The target was an ANTAR domain-containing protein from Chloroflexota.

Target sequence: MLGAHEQRSEVARLLSQISSEYEAAQRGLVGLSYGMSQHDFITARMENMGQLHTELQSIVGDVAIAMIADRLNTIHS

Starting antibody Fv, numbered sequentially along each chain: VH: QVQLQESGAELVRPGASVKLSCKASGYTSTNDYINWVKQRPGQGLEWIGNINLNNGNTNYNQKFKDKATLTVDKSSNTAYIQLSSPTSEDSAVYYCTRLTSFAVYWGQGTTLTVSA VL: DIQLTQSPALMSASPGEKVTMTCSASSSRSIIYWYQQKPRSSPKPWIYLPKFLASGVPARFSGSGSGTSYSLTISSMEAEDAATYYCQQYYMSYQTFGGGTKLELK

All structures and binding effects were computed, not measured.

## Design 1

Adding heavy S101R/light M92L was predicted to make binding much weaker. In the parent sequence, heavy Ser101 hydrogen-bonded to target His53, and light Met92 rested on target Asp62 and Val63. The variant could not be placed reliably. Arginine may have been too bulky beside the target helix, but neither substitution was tested alone.

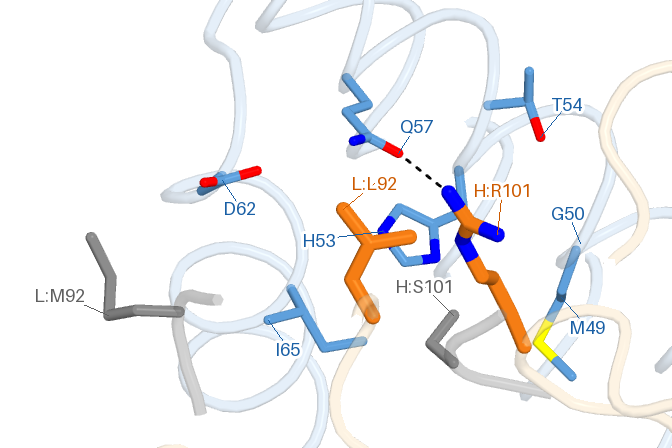
Heavy S101R/light M92L near target His53 and Asp62, with old side chains gray, new ones orange and target residues blue. Throughout, dashed lines are the polar contacts of just the one model drawn; the text follows the consensus of the predictions, so the two can differ.

## Design 2

Heavy F102L/light S30A did essentially nothing to predicted binding. Heavy Phe102 lay against target Ile18, Met46, Met49, Gly50, Ile68 and Leu72, whereas leucine kept only the methionines, suggesting that a smaller hydrophobic group sufficed. Light residue 30 grazed target Ala69 either way. Neither substitution was kept.

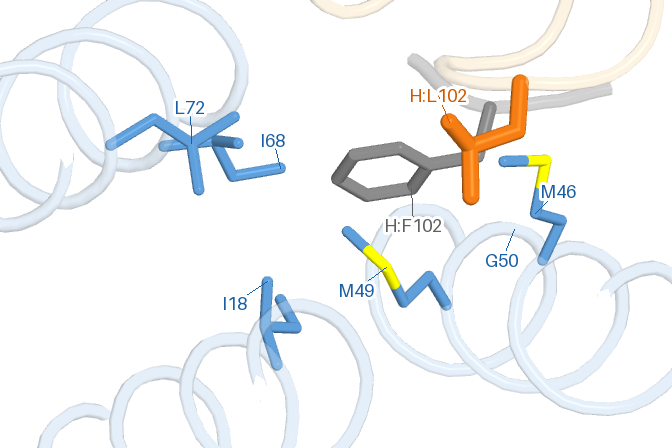
Heavy F102L among target Met46, Met49 and Ile68.

## Design 3

With heavy N31Q/light K51S, the modelled binder gripped the target about the same. Heavy Gln31 settled against target Gln57 and Ser58, which asparagine had only brushed, while light Ser51 lost lysine's contact with target Leu29. Small gains and losses may have cancelled, and the parent sequence stood.

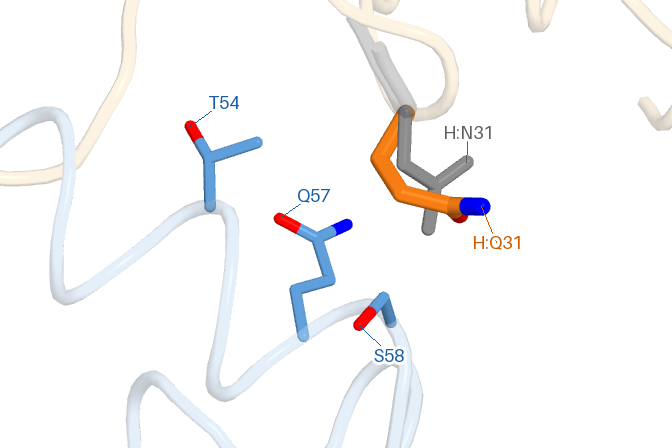
Heavy N31Q beside target Thr54, Gln57 and Ser58.

## Design 4

The binder carrying heavy F102Q/light F52L fell far short of the parent sequence in predicted binding, and its position on the target was uncertain. Light Phe52 had nestled among target Tyr22, Ala25, Gln26, Leu29 and Met46. Losing that ring, putting polar glutamine into the hydrophobic site of heavy Phe102, or both could have been responsible.

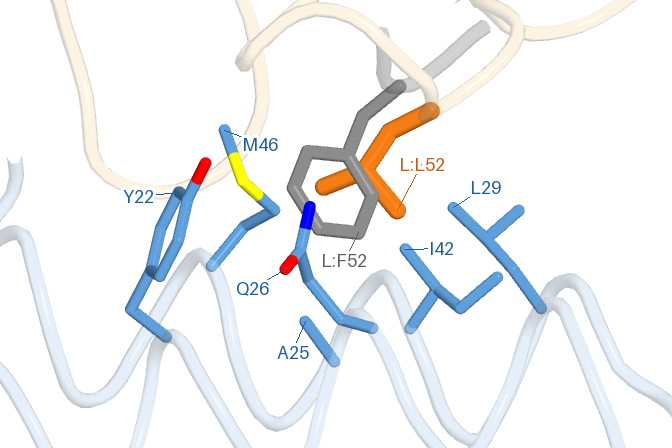
Light F52L among target Tyr22, Leu29 and Met46.

## Design 5

Light F52S was evaluated alone and was predicted to bind far more weakly than the parent sequence. No dependable complex emerged. Small, polar serine probably could not cover the largely nonpolar target surface that the phenyl ring had occupied.

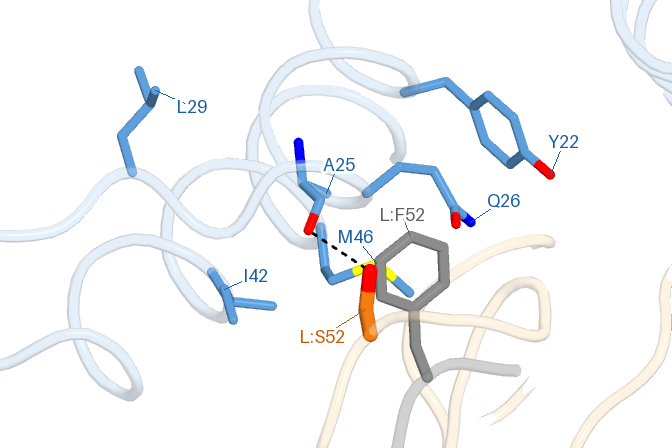
Light F52S facing target Tyr22, Ala25 and Gln26.

## Design 6

When heavy N31Y/light I31Y was introduced, the computed complex was much weaker and had no well-defined arrangement. Heavy Asn31 had been peripheral, but light Ile31 had fitted against target Ile65 and Ala69. Tyrosine may have crowded that helix face, although the two effects could not be separated.

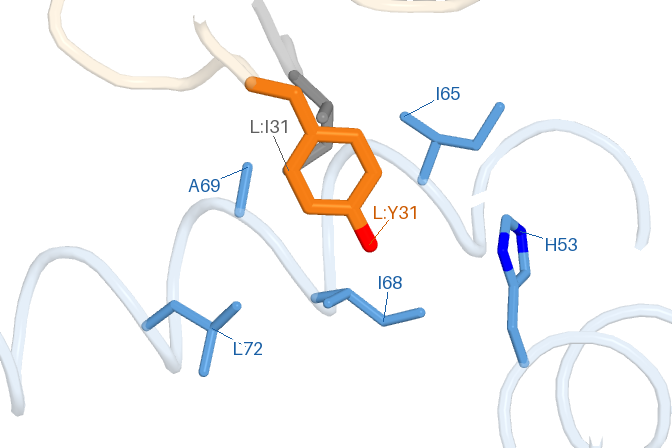
Light I31Y near target Ile65, Ile68 and Ala69.

## Design 7

Adding light Y90E/S93Y was predicted to weaken binding greatly. Light Tyr90 had leaned on target His53 and Ile65, while light Ser93 skimmed target Asp62. The new contacts could not be trusted, but trading an aromatic ring for a charge beside isoleucine, or adding bulk at light 93, was plausibly costly.

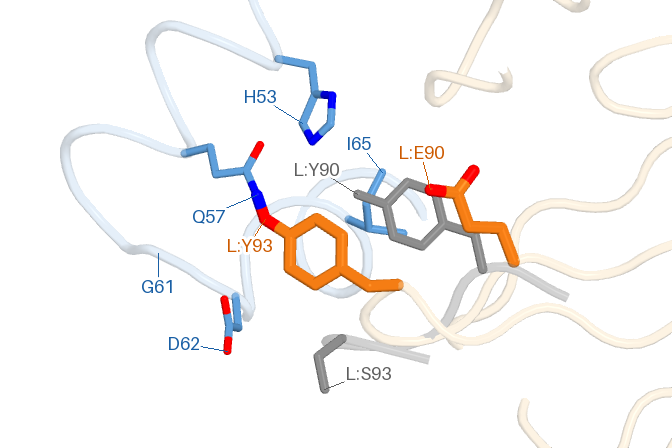
Light Y90E/S93Y near target His53, Asp62 and Ile65.

## Design 8

Light K51R left predicted binding essentially unchanged and was not kept. Lysine had lain against target Leu29, whereas arginine made only glancing contact with target Tyr22, Gln26 and Leu29. It preserved the charge without finding a firm partner.

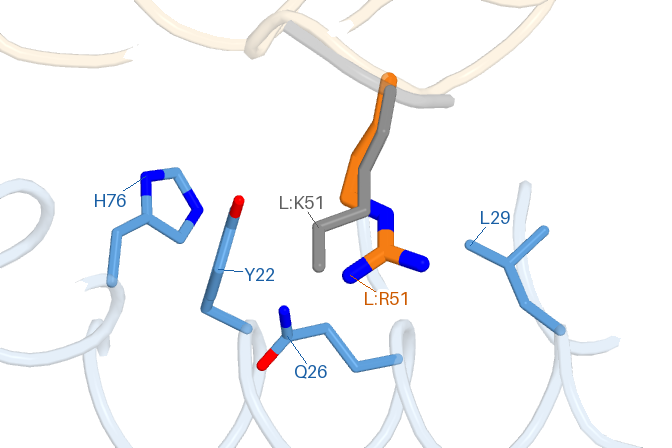
Light K51R with target Tyr22, Gln26, Leu29 and His76.

## Design 9

With light R29Y/S30L, the binder was expected to grip the target worse, and its placement was unresolved. Light Arg29 had touched target Ala66 and formed a salt bridge with target Asp70, which tyrosine could not replace. That loss was a likely cause, though enlarging light Ser30 beside target Ala69 may have contributed.

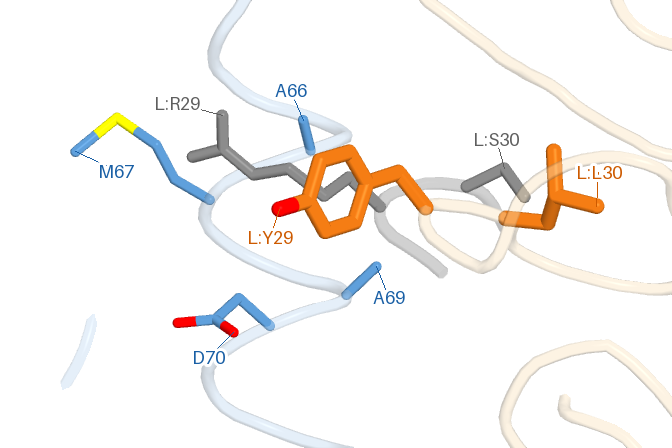
Light R29Y/S30L beside target Ala66, Ala69 and Asp70.

## Design 10

The binder carrying light F52N underperformed the parent sequence in predicted binding. Asparagine hydrogen-bonded to target Gln26 but, of the ring's packing partners, retained only target Met46. The polar bond apparently did not repay the lost nonpolar contact.

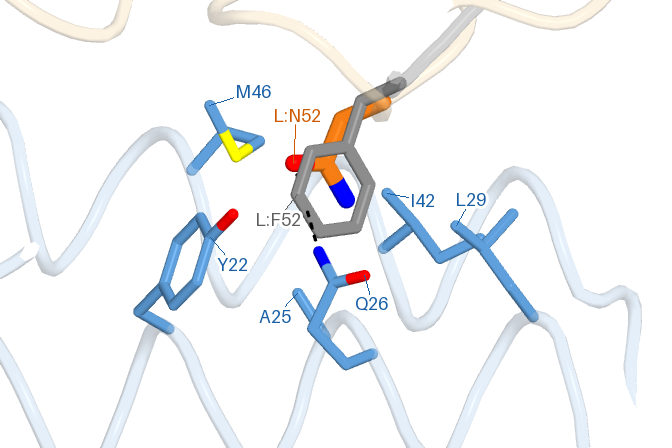
Light F52N near target Gln26 and Met46.

## Design 11

Heavy S101G was evaluated and was predicted to bind more strongly, so it entered the parent sequence. Glycine gave up serine's hydrogen bonds to target His53 and merely grazed target Gly50. Neighbouring heavy residues also lost some packing, while light Ser93 gained a hydrogen bond to target Asp62. These contacts did not readily explain the gain; glycine perhaps let the loop sit with less strain.

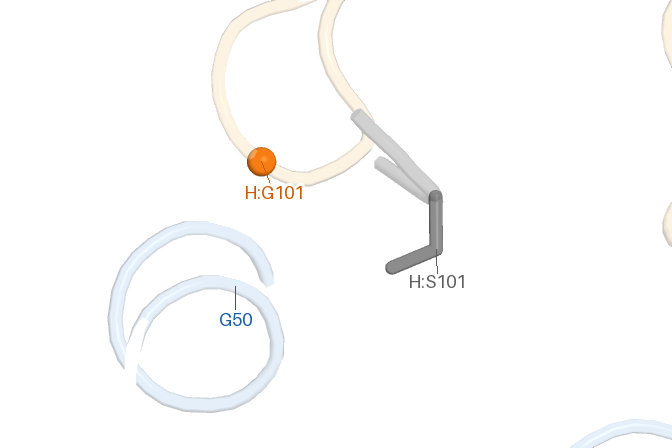
Heavy S101G near target Gly50, with the old binder laid onto the new pose.

## Design 12

When light S55R/Y91R was introduced, the modelled complex was about as tight as before. Light Arg55 kept serine's contact with target His39 and added a salt bridge to target Asp40, and light Arg91 met target Ile65 more fully than tyrosine had. However, light Met92 lost target Val63. Exposed salt bridges often yield little because water competes for the charges. The pair was dropped.

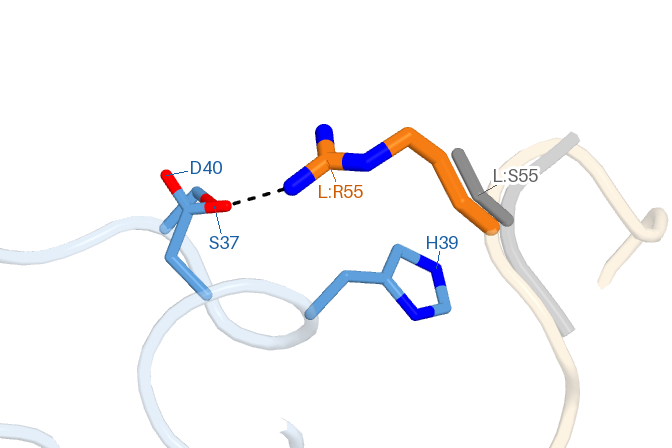
Light S55R beside target His39 and Asp40.

## Design 13

Adding light F52Y was predicted to make binding much weaker, leaving no credible bound structure. Tyrosine added only a hydroxyl to the ring, which suggested that the site lined by target Tyr22, Leu29, Ile42 and Met46 lacked either room or a partner for it.

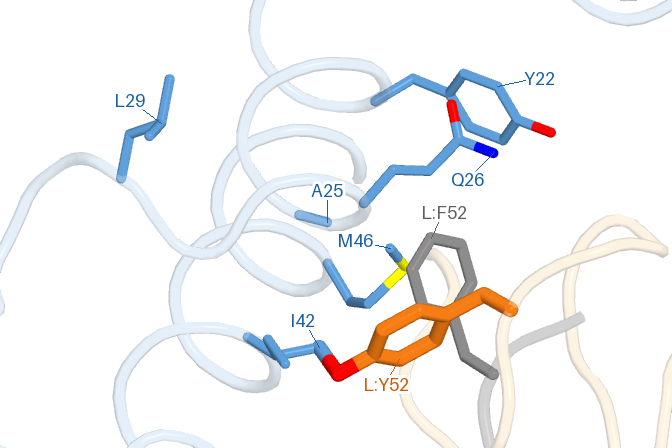
Light F52Y among target Tyr22, Ile42 and Met46.

## Design 14

Light Y48L/K51R improved predicted binding, and both substitutions were carried forward. Light Leu48, in the framework, contacted target Met46 as tyrosine had. Light residue 51 switched from target Leu29 to target His76. Because light K51R had been neutral in an earlier parent sequence, the gain may have needed the leucine or the changed background.

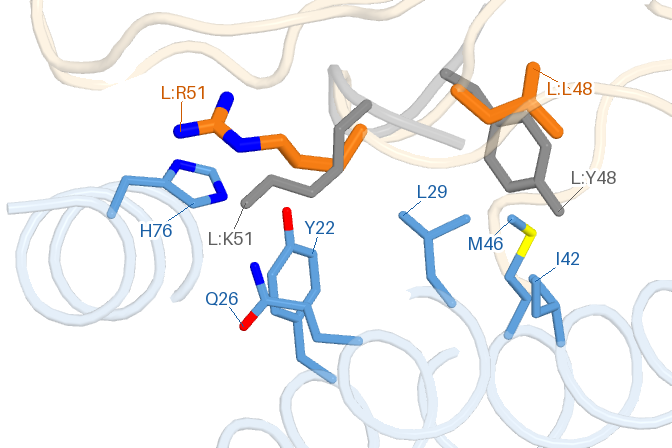
Light Y48L/K51R with target Leu29, Met46 and His76.

## Design 15

With heavy F102Q/light F52V, the computed grip was far worse, and the variant found no convincing position. Heavy Phe102 had covered target Met49, Gly50, His53, Ile65 and Ile68, a patch that glutamine probably suited poorly. Judging from the single substitutions, though, losing light Phe52 could have been enough.

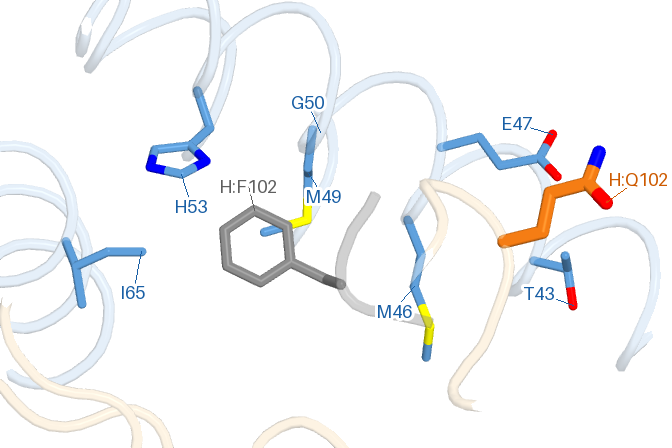
Heavy F102Q near target Met49, Gly50 and His53, with the variant laid onto the earlier design's pose.

## Design 16

The binder carrying light P50A/M92S trailed the parent sequence in predicted binding. Light Ser92 only brushed target Asp62 and Ile65, where methionine had packed against target Asp62 and Val63. Light Ala50 lost proline's faint contacts, and neighbouring light Leu49 lost its backbone hydrogen bond to target Tyr22. Reduced packing or a looser loop could have explained the decline.

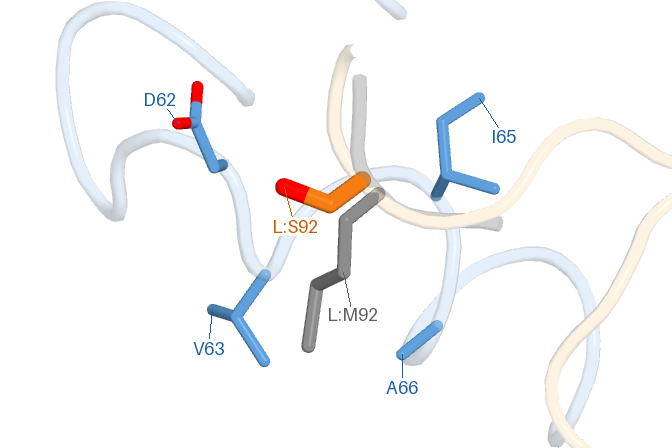
Light M92S beside target Asp62, Val63 and Ile65.

## Design 17

Heavy A103R/light L48D was predicted to bind more strongly than the parent sequence and was kept. Heavy Ala103 had scarcely reached target Met46, whereas arginine lay against it and hydrogen-bonded to target Thr43. Light Asp48 largely withdrew from that methionine, and light Arg51 gained a hydrogen bond to target His76. Some packing on target Ile65, Ile68 and Ala69 was lost. Arginine may have taken over leucine's role, but neither substitution could be credited alone.

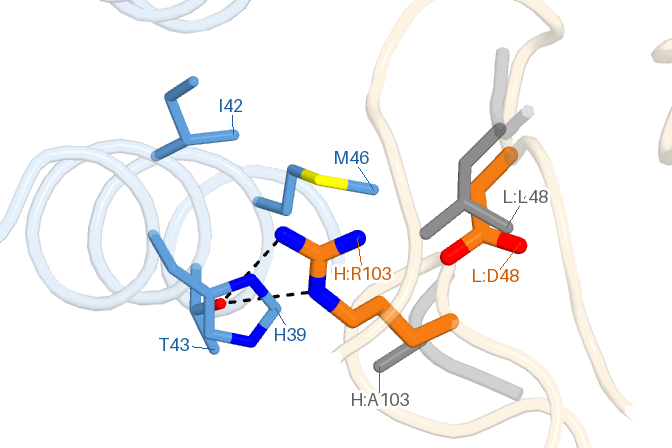
Heavy A103R/light L48D near target Thr43 and Met46.

## What the predictions favored

The best design combined heavy S101G/A103R with light Y48D/K51R and was predicted to bind far better than the starting antibody.

Final sequence: VH: QVQLQESGAELVRPGASVKLSCKASGYTSTNDYINWVKQRPGQGLEWIGNINLNNGNTNYNQKFKDKATLTVDKSSNTAYIQLSSPTSEDSAVYYCTRLTGFRVYWGQGTTLTVSA VL: DIQLTQSPALMSASPGEKVTMTCSASSSRSIIYWYQQKPRSSPKPWIDLPRFLASGVPARFSGSGSGTSYSLTISSMEAEDAATYYCQQYYMSYQTFGGGTKLELK

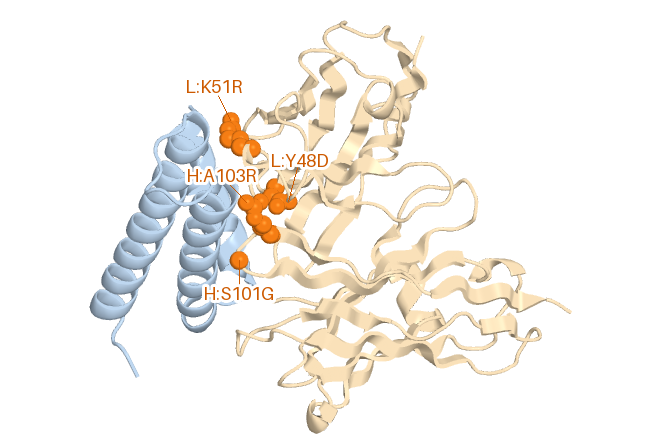
The whole final complex, with the target pale blue, the binder pale orange and side chains that differ from the start as orange spheres.

The clearest preference was for phenylalanine at light 52, against target Tyr22, Ala25, Gln26, Leu29, Ile42 and Met46. The predictions also favored a hydrophobic side chain at heavy 102, facing target Met46 and Met49, with glycine beside it at heavy 101. Light Ile31 and Met92 supplied further packing, on target Ile65 and Val63 respectively.

Polar contacts surrounded these patches. Light Arg29 paired with target Asp70, light Arg51 with target His76, light Ser93 with target Asp62, and the light backbone with target Asn73. Heavy Arg103, favored together with light Asp48, reached target Thr43.

The main thing to avoid was replacing light Phe52, even with tyrosine. On the less certain evidence of paired substitutions, the predictions also disfavored large side chains at heavy 101 or light 31, and the loss of light Arg29, Tyr90 or Met92.